# Tuning a nanobody against a bacterial recombinase domain

The target is a bacterial protein containing a recombinase domain, and the sequence used here may be just one domain of it. The binder is a nanobody, whose three variable loops (CDR1, CDR2 and CDR3) sit on a framework.

Target sequence: MKLPYGYVLAGEEIIVHEGKADVVRSIFEYYLVGASLGKIVDMLFAKSIPSPTGNPKWTRAAVDKLLTNKKYIPIVGMKVYLDTQFEKGHRCNVDYDKAGHPRKSTRYQSSSIEME

Starting nanobody: EVQLVESGGGQVETGGSLRLSCQASGSIRGILFMAWFRQRPGKEREFVATIASGNGGTTYGSSVKGRFTISRDNAKSTVYLQMNSLKPEDTAVYYCYALGLRGESWGQGTQVTVSS

The two are predicted to dock like this:
């Protein structure tokens, strides 16, 4: 069983690795303040933060995969996670169903979104 | 797979209290967090509260913060939702939720009805 980035085993218990959890929180925060995936990759590289596989530089795909992963809800909270999914849908012009699965949109929705 | 069994739902007057329970069984070692969601009449399912398996960190939806408390008993693999100062708008089906390394699981739901 492979643990997600930010989690480690302590005996038989799965616990949060706080240093990596801070990286996860930063990725979500950068995204929510408007950074592109490429910008986030560049910021991680500038801070010498290796990818989950140990590469010096994250891929955009790895950042994107992290941002959609429900397993980070314990680290960032449900509100941050849900806000991130909404923002991703807004940037990609994609509708989501009740289960959170994306589906193709046939029109722009930027002016019709009611969010606080 | 994880199996979730809710109990403790029922009818209560405005201002009253209820405690919901959710017992997890099966592949419980891999659970990263458990949560309560609810579906109010005519509304989509919404987040209520989360509790992380590792550090026990909790988060709450804004409409219940200060009134509801999520907690757990690790020895019984059980998560609780203490609901105080109940309002008619808290009337909903309450669902237990668990997300683990192998996927997510939902309980069948328990009805909470808050009468005026």
């Amino acid at each position: 069983m492979k643990l997600p980035y930010g989690y480690v085993l302590a005996g038989e218990e799965i616990i949060v690795h706080e240093g990596k959890a801070d990286v996860v929180r930063s990725i979500f925060e950068y995204y929510l303040v408007g950074a592109s995936l490429g910008k986030i990759v560049d910021m991680l590289f500038a801070k010498s933060i290796p990818s989950p596989t140990g590469n010096p530089k994250w891929t955009r795909a790895a950042v994107d995969k992290l941002l959609t992963n429900k397993k980070y809800i314990p680290i960032v909270g449900m509100k941050v996670y849900l806000d991130t999914q909404f923002e991703k849908g807004h940037r990609c012009n994609v509708d989501y169903d009740k289960a959170g699965h994306p589906r193709k949109s046939t029109r722009y929705q930027s002016s019709s979104i009611e969010m606080e | 797979e994880v199996q979730l069994v809710e109990s403790g739902g029922g009818q209560v007057e405005t201002g009253g209290s209820l405690r919901l329970s959710c017992q997890a069984s099966g592949s419980i070692r891999g659970i990263l967090f458990m949560a309560w969601f609810r579906q109010r009449p005519g509304k989509e399912r919404e987040f209520v509260a989360t509790i992380a398996s590792g550090n026990g960190g909790t988060t709450y939806g804004s409409s219940v913060k200060g009134r509801f408390t999520i907690s757990r008993d690790n020895a019984k693999s059980t998560v609780y939702l203490q609901m105080n100062s109940l309002k008619p708008e808290d009337t909903a089906v309450y669902y237990c939720y668990a997300l683990g390394l192998r996927g997510e699981s939902w309980g069948q739901g328990t009805q909470v009805t808050v009468s005026s």

Numbering is sequential along each chain, with no antibody scheme. The site on the target combines the N-terminus (Met1 to Pro4), a stretch including Tyr7, Glu12 and Ile14, and a helical patch of Lys70, Lys71, Ile73, Pro74 and Met78. Every structure and binding outcome here is predicted by a model, and none is measured.

Each trial mutates the template, meaning the best nanobody so far, and is compared with it.

## Trial 1: Ser53Thr, Arg102Lys, Glu104Arg

With threonine in place of Ser53 in CDR2, and lysine in place of Arg102 and arginine in place of Glu104 in CDR3, computed binding goes down sharply. No reliable pose emerges. Ser53 and Arg102 hardly engage the target, but Glu104 forms a salt bridge with its Lys70. Arginine there may turn attraction into repulsion.

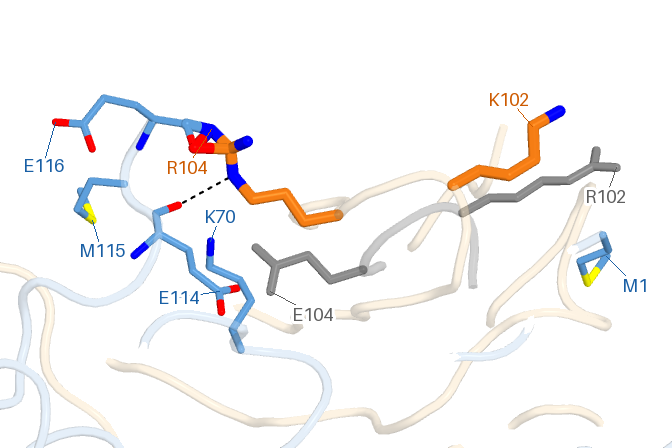
Glu104Arg and Arg102Lys with target Met1, Lys70 and Glu114 to Glu116; old side chains are gray, new ones orange and target residues blue. Each close-up shows one of several predicted models, with close polar atoms joined by dashes; only those that persist from model to model count as bonds in the text.

## Trial 2: Leu32Phe, Leu101Met

Phenylalanine in place of Leu32 in CDR1 and methionine in place of Leu101 in CDR3 come out ahead in the prediction. Leu32 rests on the target's Tyr7, Ile14 and Lys71; the larger ring also reaches Pro4, plausibly filling this hydrophobic patch better. Met101 keeps the target's Met1, Leu3 and Ile14 but gives up Pro4 and a backbone hydrogen bond to Lys71. CDR2 gains hydrogen bonds to target Glu13. Both mutations enter the template.

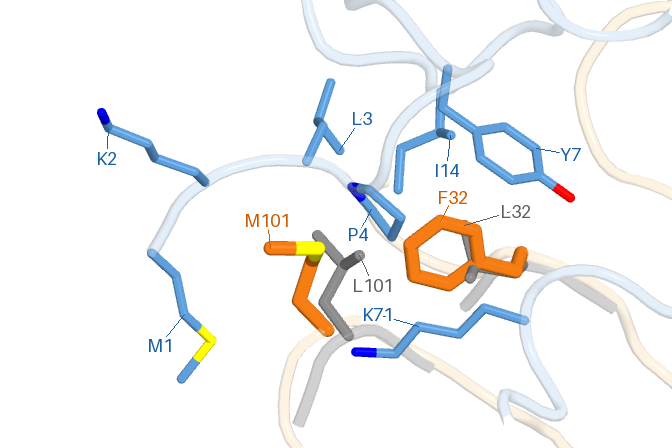
Leu101Met and Leu32Phe with target Met1 to Pro4, Tyr7, Ile14 and Lys71.

## Trial 3: Ala52Asn, Gly57Lys, Leu99Val

Asparagine in place of Ala52 and lysine in place of Gly57 in CDR2, with valine in place of Leu99 in CDR3, give a predicted gain. Asn52 still lies against the target's Pro74 and Val99 against its Lys70 and Lys71, while Lys57 finds no lasting partner.

The pose shifts, however. Nanobody Phe47 meets target Ile113, and nanobody Tyr60 and Ser62 form backbone hydrogen bonds with target Glu114 and Ser112. The bonds to Glu13 and the Lys70 salt bridge disappear. No single mutation can be credited, and all three are carried forward.

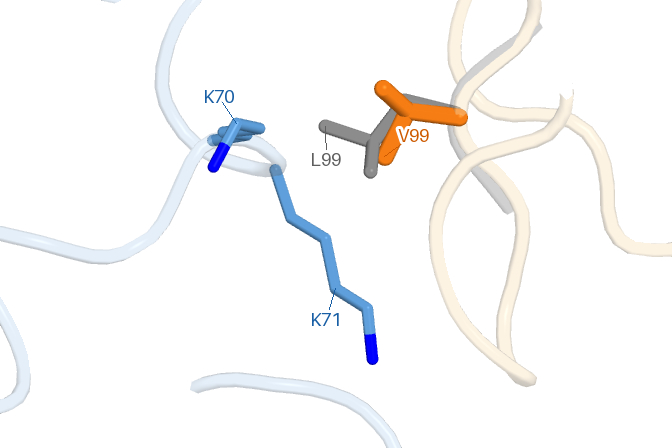
Leu99Val with target Lys70 and Lys71, the old binder overlaid on the new pose.

## Trial 4: Phe33Met, Thr50Val, Val99Ile

Methionine in place of Phe33, valine in place of Thr50 and isoleucine in place of Val99 bring a large predicted loss. The model cannot settle on a pose. Phe33, in CDR1, covers the target's Ile73 and Pro74, and a flexible methionine may replace that flat ring poorly. Thr50 has no regular contact to lose, but Ile99 could disturb packing against target Lys70 and Lys71.

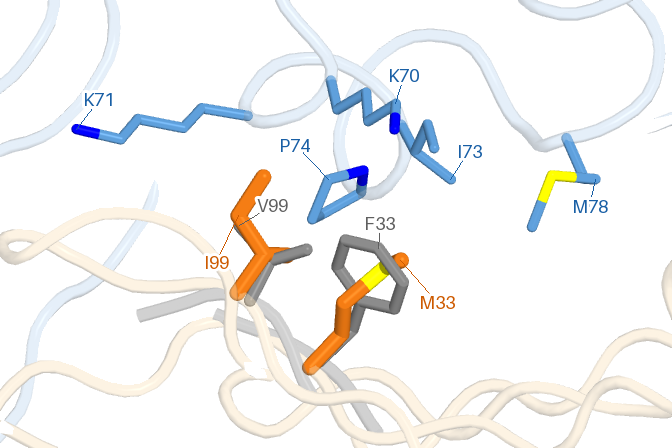
Phe33Met and Val99Ile with target Lys70, Lys71, Ile73, Pro74 and Met78.

## Trial 5: Phe32Ala, Asn52Leu

Alanine in place of Phe32 and leucine in place of Asn52 are expected to reduce affinity greatly. The placement becomes uncertain. A methyl group can hardly span the target's Pro4, Tyr7, Ile14 and Lys71 as the ring does, though leucine may also fit badly beside its Pro74.

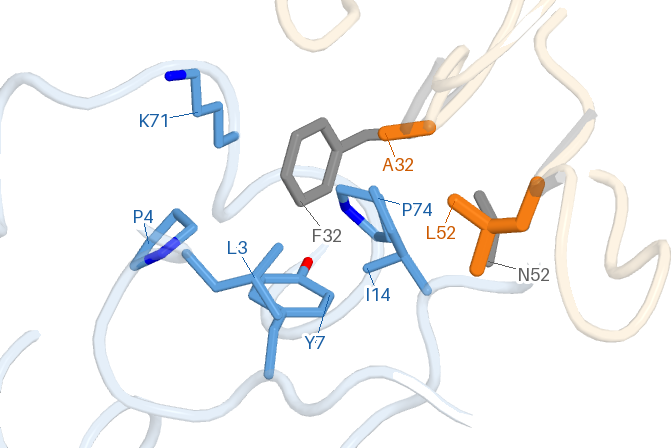
Phe32Ala and Asn52Leu, overlaid on the template's pose, with target Pro4, Tyr7, Ile14, Lys71 and Pro74.

## Trial 6: Val99Ile, Gly100Arg, Glu104Asp

CDR3 takes isoleucine in place of Val99, arginine in place of Gly100 and aspartate in place of Glu104, and falls far behind in the prediction. There is no trustworthy pose. Gly100 grazes the target's Lys71, so arginine may bring unwelcome bulk and like charge. The other two mutations alter side chains resting on its Lys70.

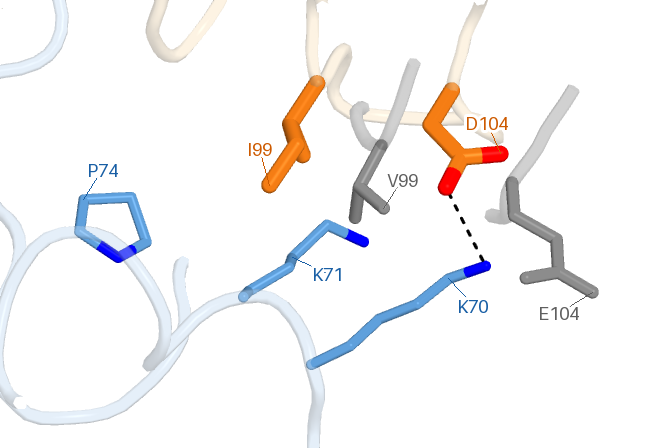
Val99Ile and Glu104Asp with target Lys70, Lys71 and Pro74.

## Trial 7: Thr59Ile, Tyr97Pro

Computed binding drops steeply with isoleucine in place of Thr59 and proline in place of Tyr97. No convincing complex forms. The original residues only brush the target's Glu114 and Lys70, respectively, so contacts explain little. Proline, lacking a backbone NH, may disrupt the strand leading into CDR3.

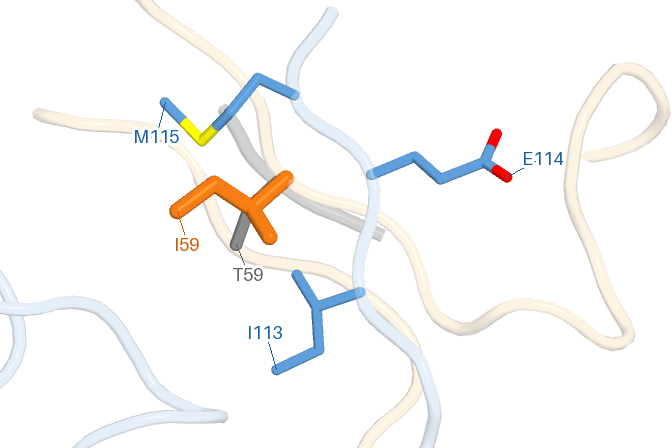
Thr59Ile, overlaid on the template's pose, with target Ile113, Glu114 and Met115.

## Trial 8: Arg29Lys, Phe33Ile

In CDR1, lysine in place of Arg29 and isoleucine in place of Phe33 produce a heavy predicted loss. The pose is left unresolved. Lysine keeps the charge that pairs with the target's Glu12, which casts more suspicion on isoleucine: it is hydrophobic, but offers no flat face to target Ile73 and Pro74.

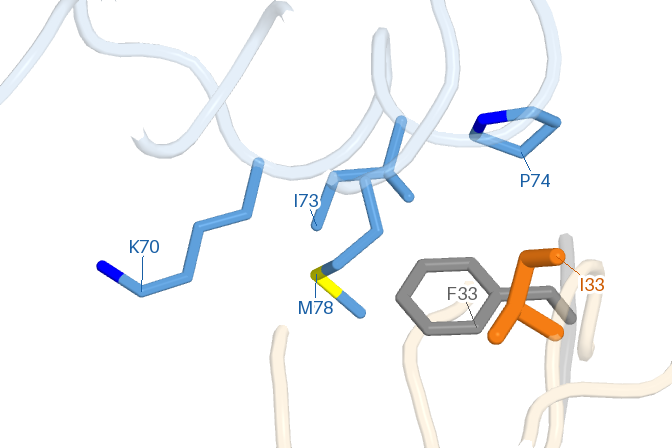
Phe33Ile with target Lys70, Ile73, Pro74 and Met78.

## Trial 9: Arg29Leu, Phe33Pro

Leucine in place of Arg29 and proline in place of Phe33 come out far behind in the prediction. Again the model finds no dependable fit. Leucine cannot form the salt bridge to the target's Glu12, while proline removes the aromatic cover from its Ile73 and Pro74 and may distort CDR1.

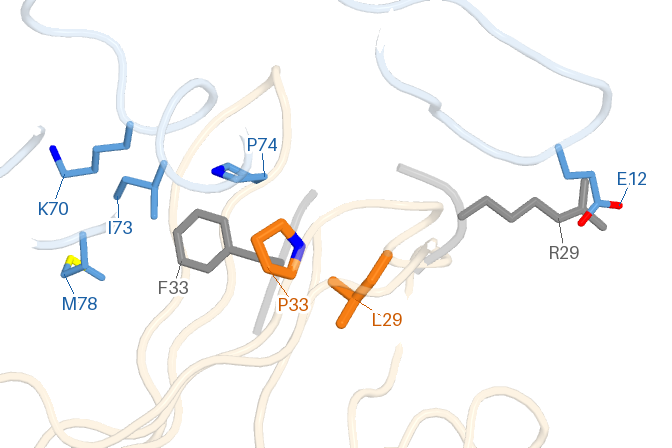
Phe33Pro and Arg29Leu, overlaid on the template's pose, with target Glu12, Ile73 and Pro74.

## Trial 10: Gly30Ser, Gly100Ala

Serine in place of Gly30 in CDR1 and alanine in place of Gly100 in CDR3 are expected to enhance affinity. Contacts do not show why: before and after, these positions only skim the target's Ile14 and Lys71, respectively. Replacing glycine restricts the backbone, which may steady the loops. Both mutations join the template.

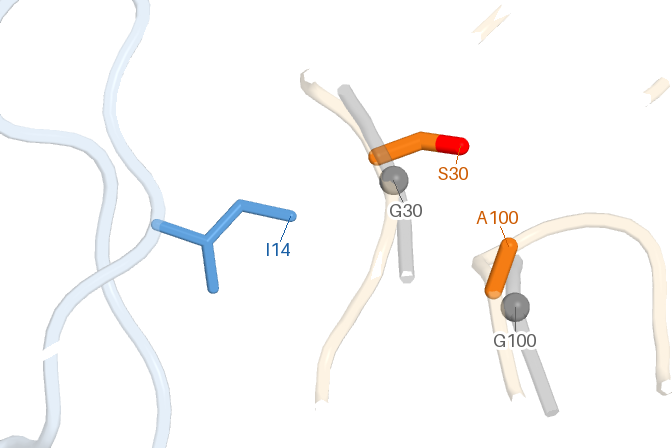
Gly30Ser and Gly100Ala with target Ile14.

## Trial 11: Ser30Tyr, Phe32Leu

With tyrosine in place of Ser30 and leucine in place of Phe32, computed binding goes down. Tyr30 does more than serine, lying against the target's Met1 and Ile14 and hydrogen bonding to the backbone of its Glu12. Leu32, though, keeps only Lys71. Nanobody Met101 picks up target Pro4 and Tyr7, and Thr50 meets target Met78, but these additions apparently do not make up for the missing ring.

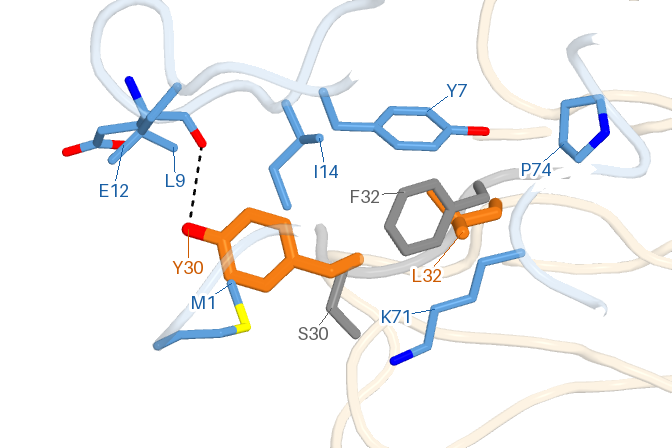
Phe32Leu and Ser30Tyr with target Met1, Tyr7, Glu12, Ile14 and Lys71.

## Trial 12: Phe33Leu, Asn52Ser, Tyr97Lys

A large predicted loss follows leucine in place of Phe33, serine in place of Asn52 and lysine in place of Tyr97. No pose is credible. In the current template, Asn52 hydrogen bonds to the backbone of the target's Pro74, which serine may be too short to reach. Leucine removes the ring from that same proline, and Lys97 puts positive charge near target Lys70.

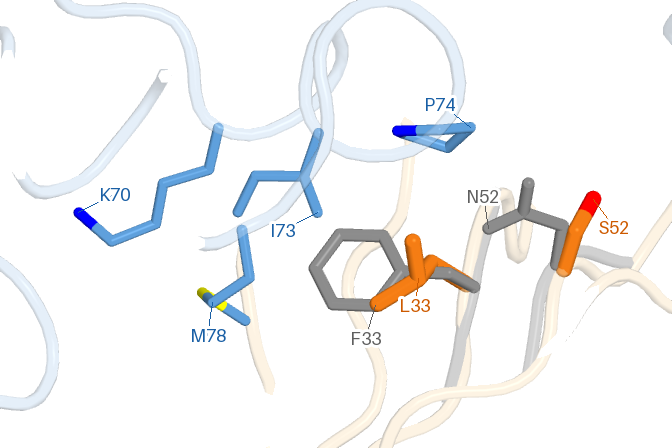
Phe33Leu and Asn52Ser, overlaid on the template's pose, with target Lys70, Ile73, Pro74 and Met78.

## Trial 13: Phe32Tyr, Phe33His

Tyrosine in place of Phe32 and histidine in place of Phe33 send computed binding far down. The nanobody has no clear placement. Both side chains stay aromatic but become more polar, which may be costly against the target's Pro4 and Ile14 at one position and its Ile73 and Pro74 at the other.

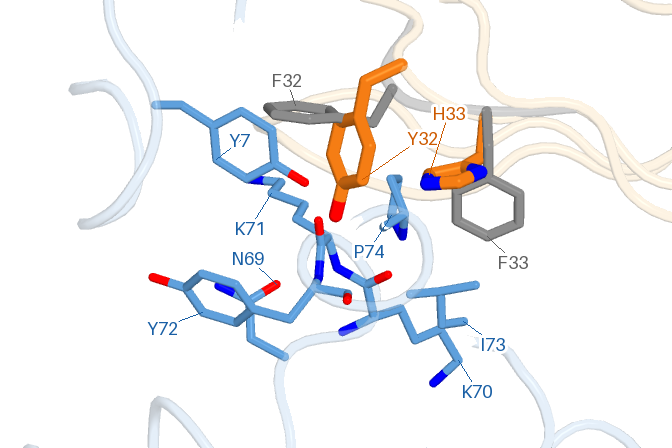
Phe32Tyr and Phe33His, overlaid on the template's pose, with target Tyr7, Lys71, Ile73 and Pro74.

## Trial 14: Phe33Tyr, Thr59Ile

The prediction puts tyrosine in place of Phe33, with isoleucine in place of Thr59, far behind. It yields no firm pose. Tyrosine's hydroxyl may lack room or a partner near the target's Ile73 and Pro74. Yet Ile59 also features in trial 7, so it could contribute, even though Thr59 now merely grazes target Glu116.

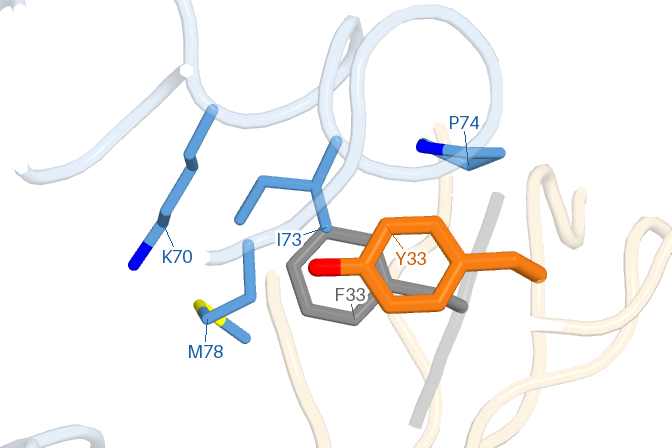
Phe33Tyr with target Lys70, Ile73, Pro74 and Met78.

## Trial 15: Arg29Tyr, Thr50Gln

Tyrosine in place of Arg29 and glutamine in place of Thr50 are expected to reduce affinity substantially. Tyr29 trades the salt bridge with the target's Glu12 for faint contact with Glu12 and Ile14. Thr50 just reaches target Met78, and the longer glutamine also skims Ile73 and Pro74, perhaps an awkward spot for a polar group. Nanobody Glu104 regains its salt bridge and Ser62 adds a backbone hydrogen bond to target Glu114, without rescuing the design.

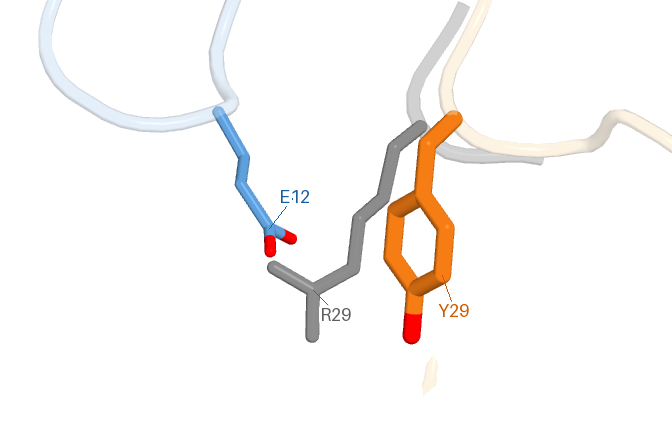
Arg29Tyr with target Glu12.

## Trial 16: Phe33Trp, Gly54Pro

Tryptophan in place of Phe33 and proline in place of Gly54 give a predicted loss. Trp33 keeps the target's Ile73 and Pro74, adds Met78 and hydrogen bonds to the backbone of Lys70. Pro54 meets target Val16 and Pro74, where glycine has no regular partner, and the Glu104 salt bridge returns. But nanobody Phe37 leaves Met78, and Asn52 loses its hydrogen bond. The newcomers may be displacing useful neighbors.

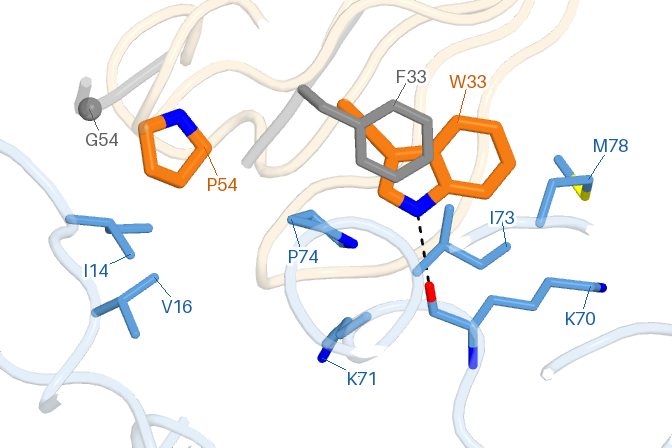
Phe33Trp and Gly54Pro with target Val16, Lys70, Ile73, Pro74 and Met78.

## Trial 17: Phe32Leu, Met101Leu

Leucine in place of both Phe32 and Met101 comes out behind in the prediction. This undoes trial 2. Leu32 retains the target's Tyr7, Ile14 and Lys71 but loses Pro4. Leu101 exchanges target Lys2 for Pro4 and keeps the backbone hydrogen bond to Lys71, which Met101 also makes in this template. Pro4 is thus still covered, but perhaps less snugly.

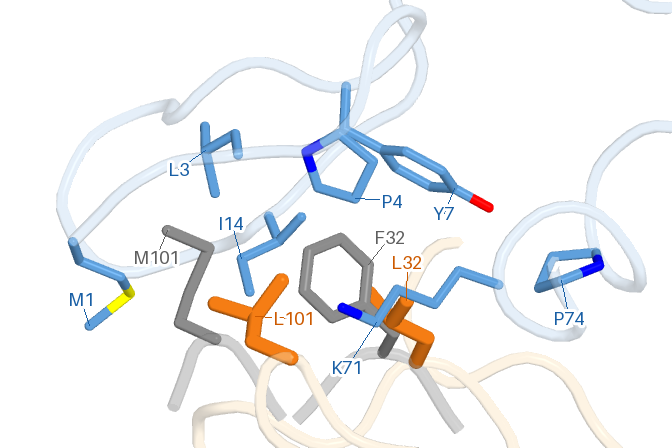
Met101Leu and Phe32Leu with target Met1, Leu3, Pro4, Tyr7, Ile14 and Lys71.

## Trial 18: Val99Tyr, Glu104His

Computed binding falls a long way with tyrosine in place of Val99 and histidine in place of Glu104. The pose cannot be trusted. Tyrosine may be too bulky where valine nestles against the target's Lys70 and Lys71, and histidine removes a negative charge lying just within reach of Lys70.

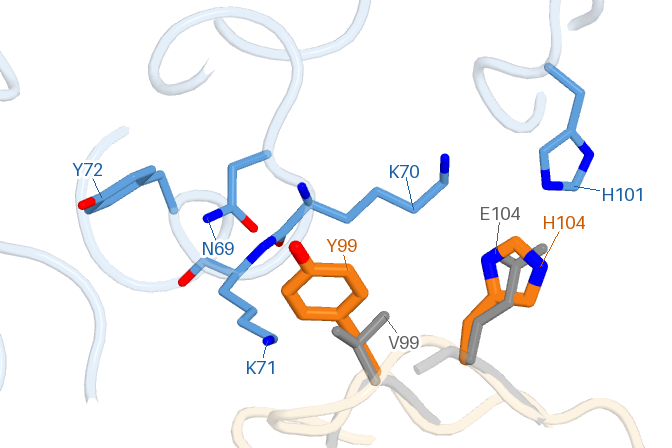
Val99Tyr and Glu104His, overlaid on the template's pose, with target Asn69 to Tyr72.

## Trial 19: Arg29Ser, Met101Leu, Arg102Asp

Serine in place of Arg29, leucine in place of Met101 and aspartate in place of Arg102 leave predicted binding about level, and the template stays. Ser29 gives up the salt bridge to the target's Glu12 and only brushes Ile14. Leu101 keeps methionine's contacts except target Lys2, and Asp102 is as marginal against Met1 as arginine. Unless the mutations offset one another, the salt bridge is dispensable, and the loss in trial 17 owes more to position 32.

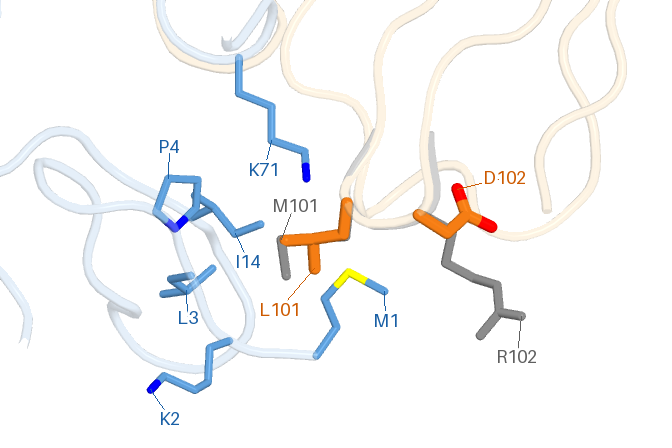
Met101Leu and Arg102Asp with target Met1 to Pro4, Ile14 and Lys71.

## The final design

The best design overall comes from trial 10. It carries Ser30, Phe32, Asn52, Lys57, Val99, Ala100 and Met101, and comes out far ahead of the start in the prediction, with a confidently modelled interface.

Final nanobody: EVQLVESGGGQVETGGSLRLSCQASGSIRSIFFMAWFRQRPGKEREFVATINSGNGKTTYGSSVKGRFTISRDNAKSTVYLQMNSLKPEDTAVYYCYAVAMRGESWGQGTQVTVSS

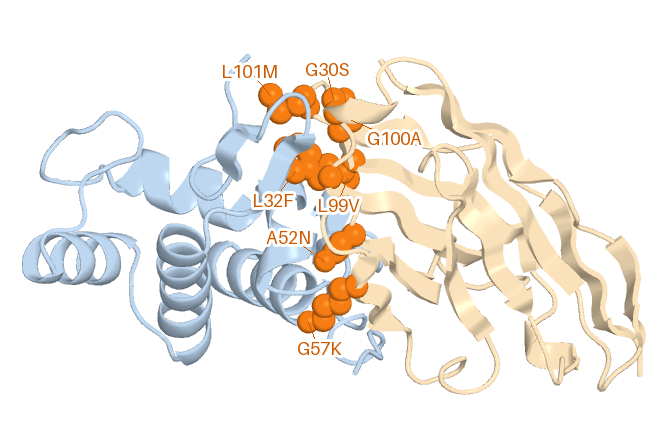
The final complex, with the target pale blue, the binder pale orange and side chains that differ from the start as orange spheres.

## What this target wants from a binder

The predictions favor a hydrophobic center built on two CDR1 phenylalanines: Phe32 against the target's Pro4, Tyr7, Ile14 and Lys71, and Phe33 against its Ile73 and Pro74. Every variant that gives up either ring falls behind, although each carries other mutations too.

Around them, the predictions favor methionine or leucine at 101 for the target's N-terminus, compact valine at 99 against its Lys70 and Lys71, and asparagine at 52 to bond with the backbone of its Pro74. Framework Phe37 and Phe47 cover target Met78, and small residues, serine and alanine, suit positions 30 and 100. Salt bridges from Arg29 to target Glu12 and Lys76 to target Glu13 complete the interface, though the first appears optional.

The predictions argue against smaller or more polar side chains at 32 and 33, bulk at 99 and 100, and added positive charge near the target's lysines. They also discourage chasing extra contacts at the expense of the central packing.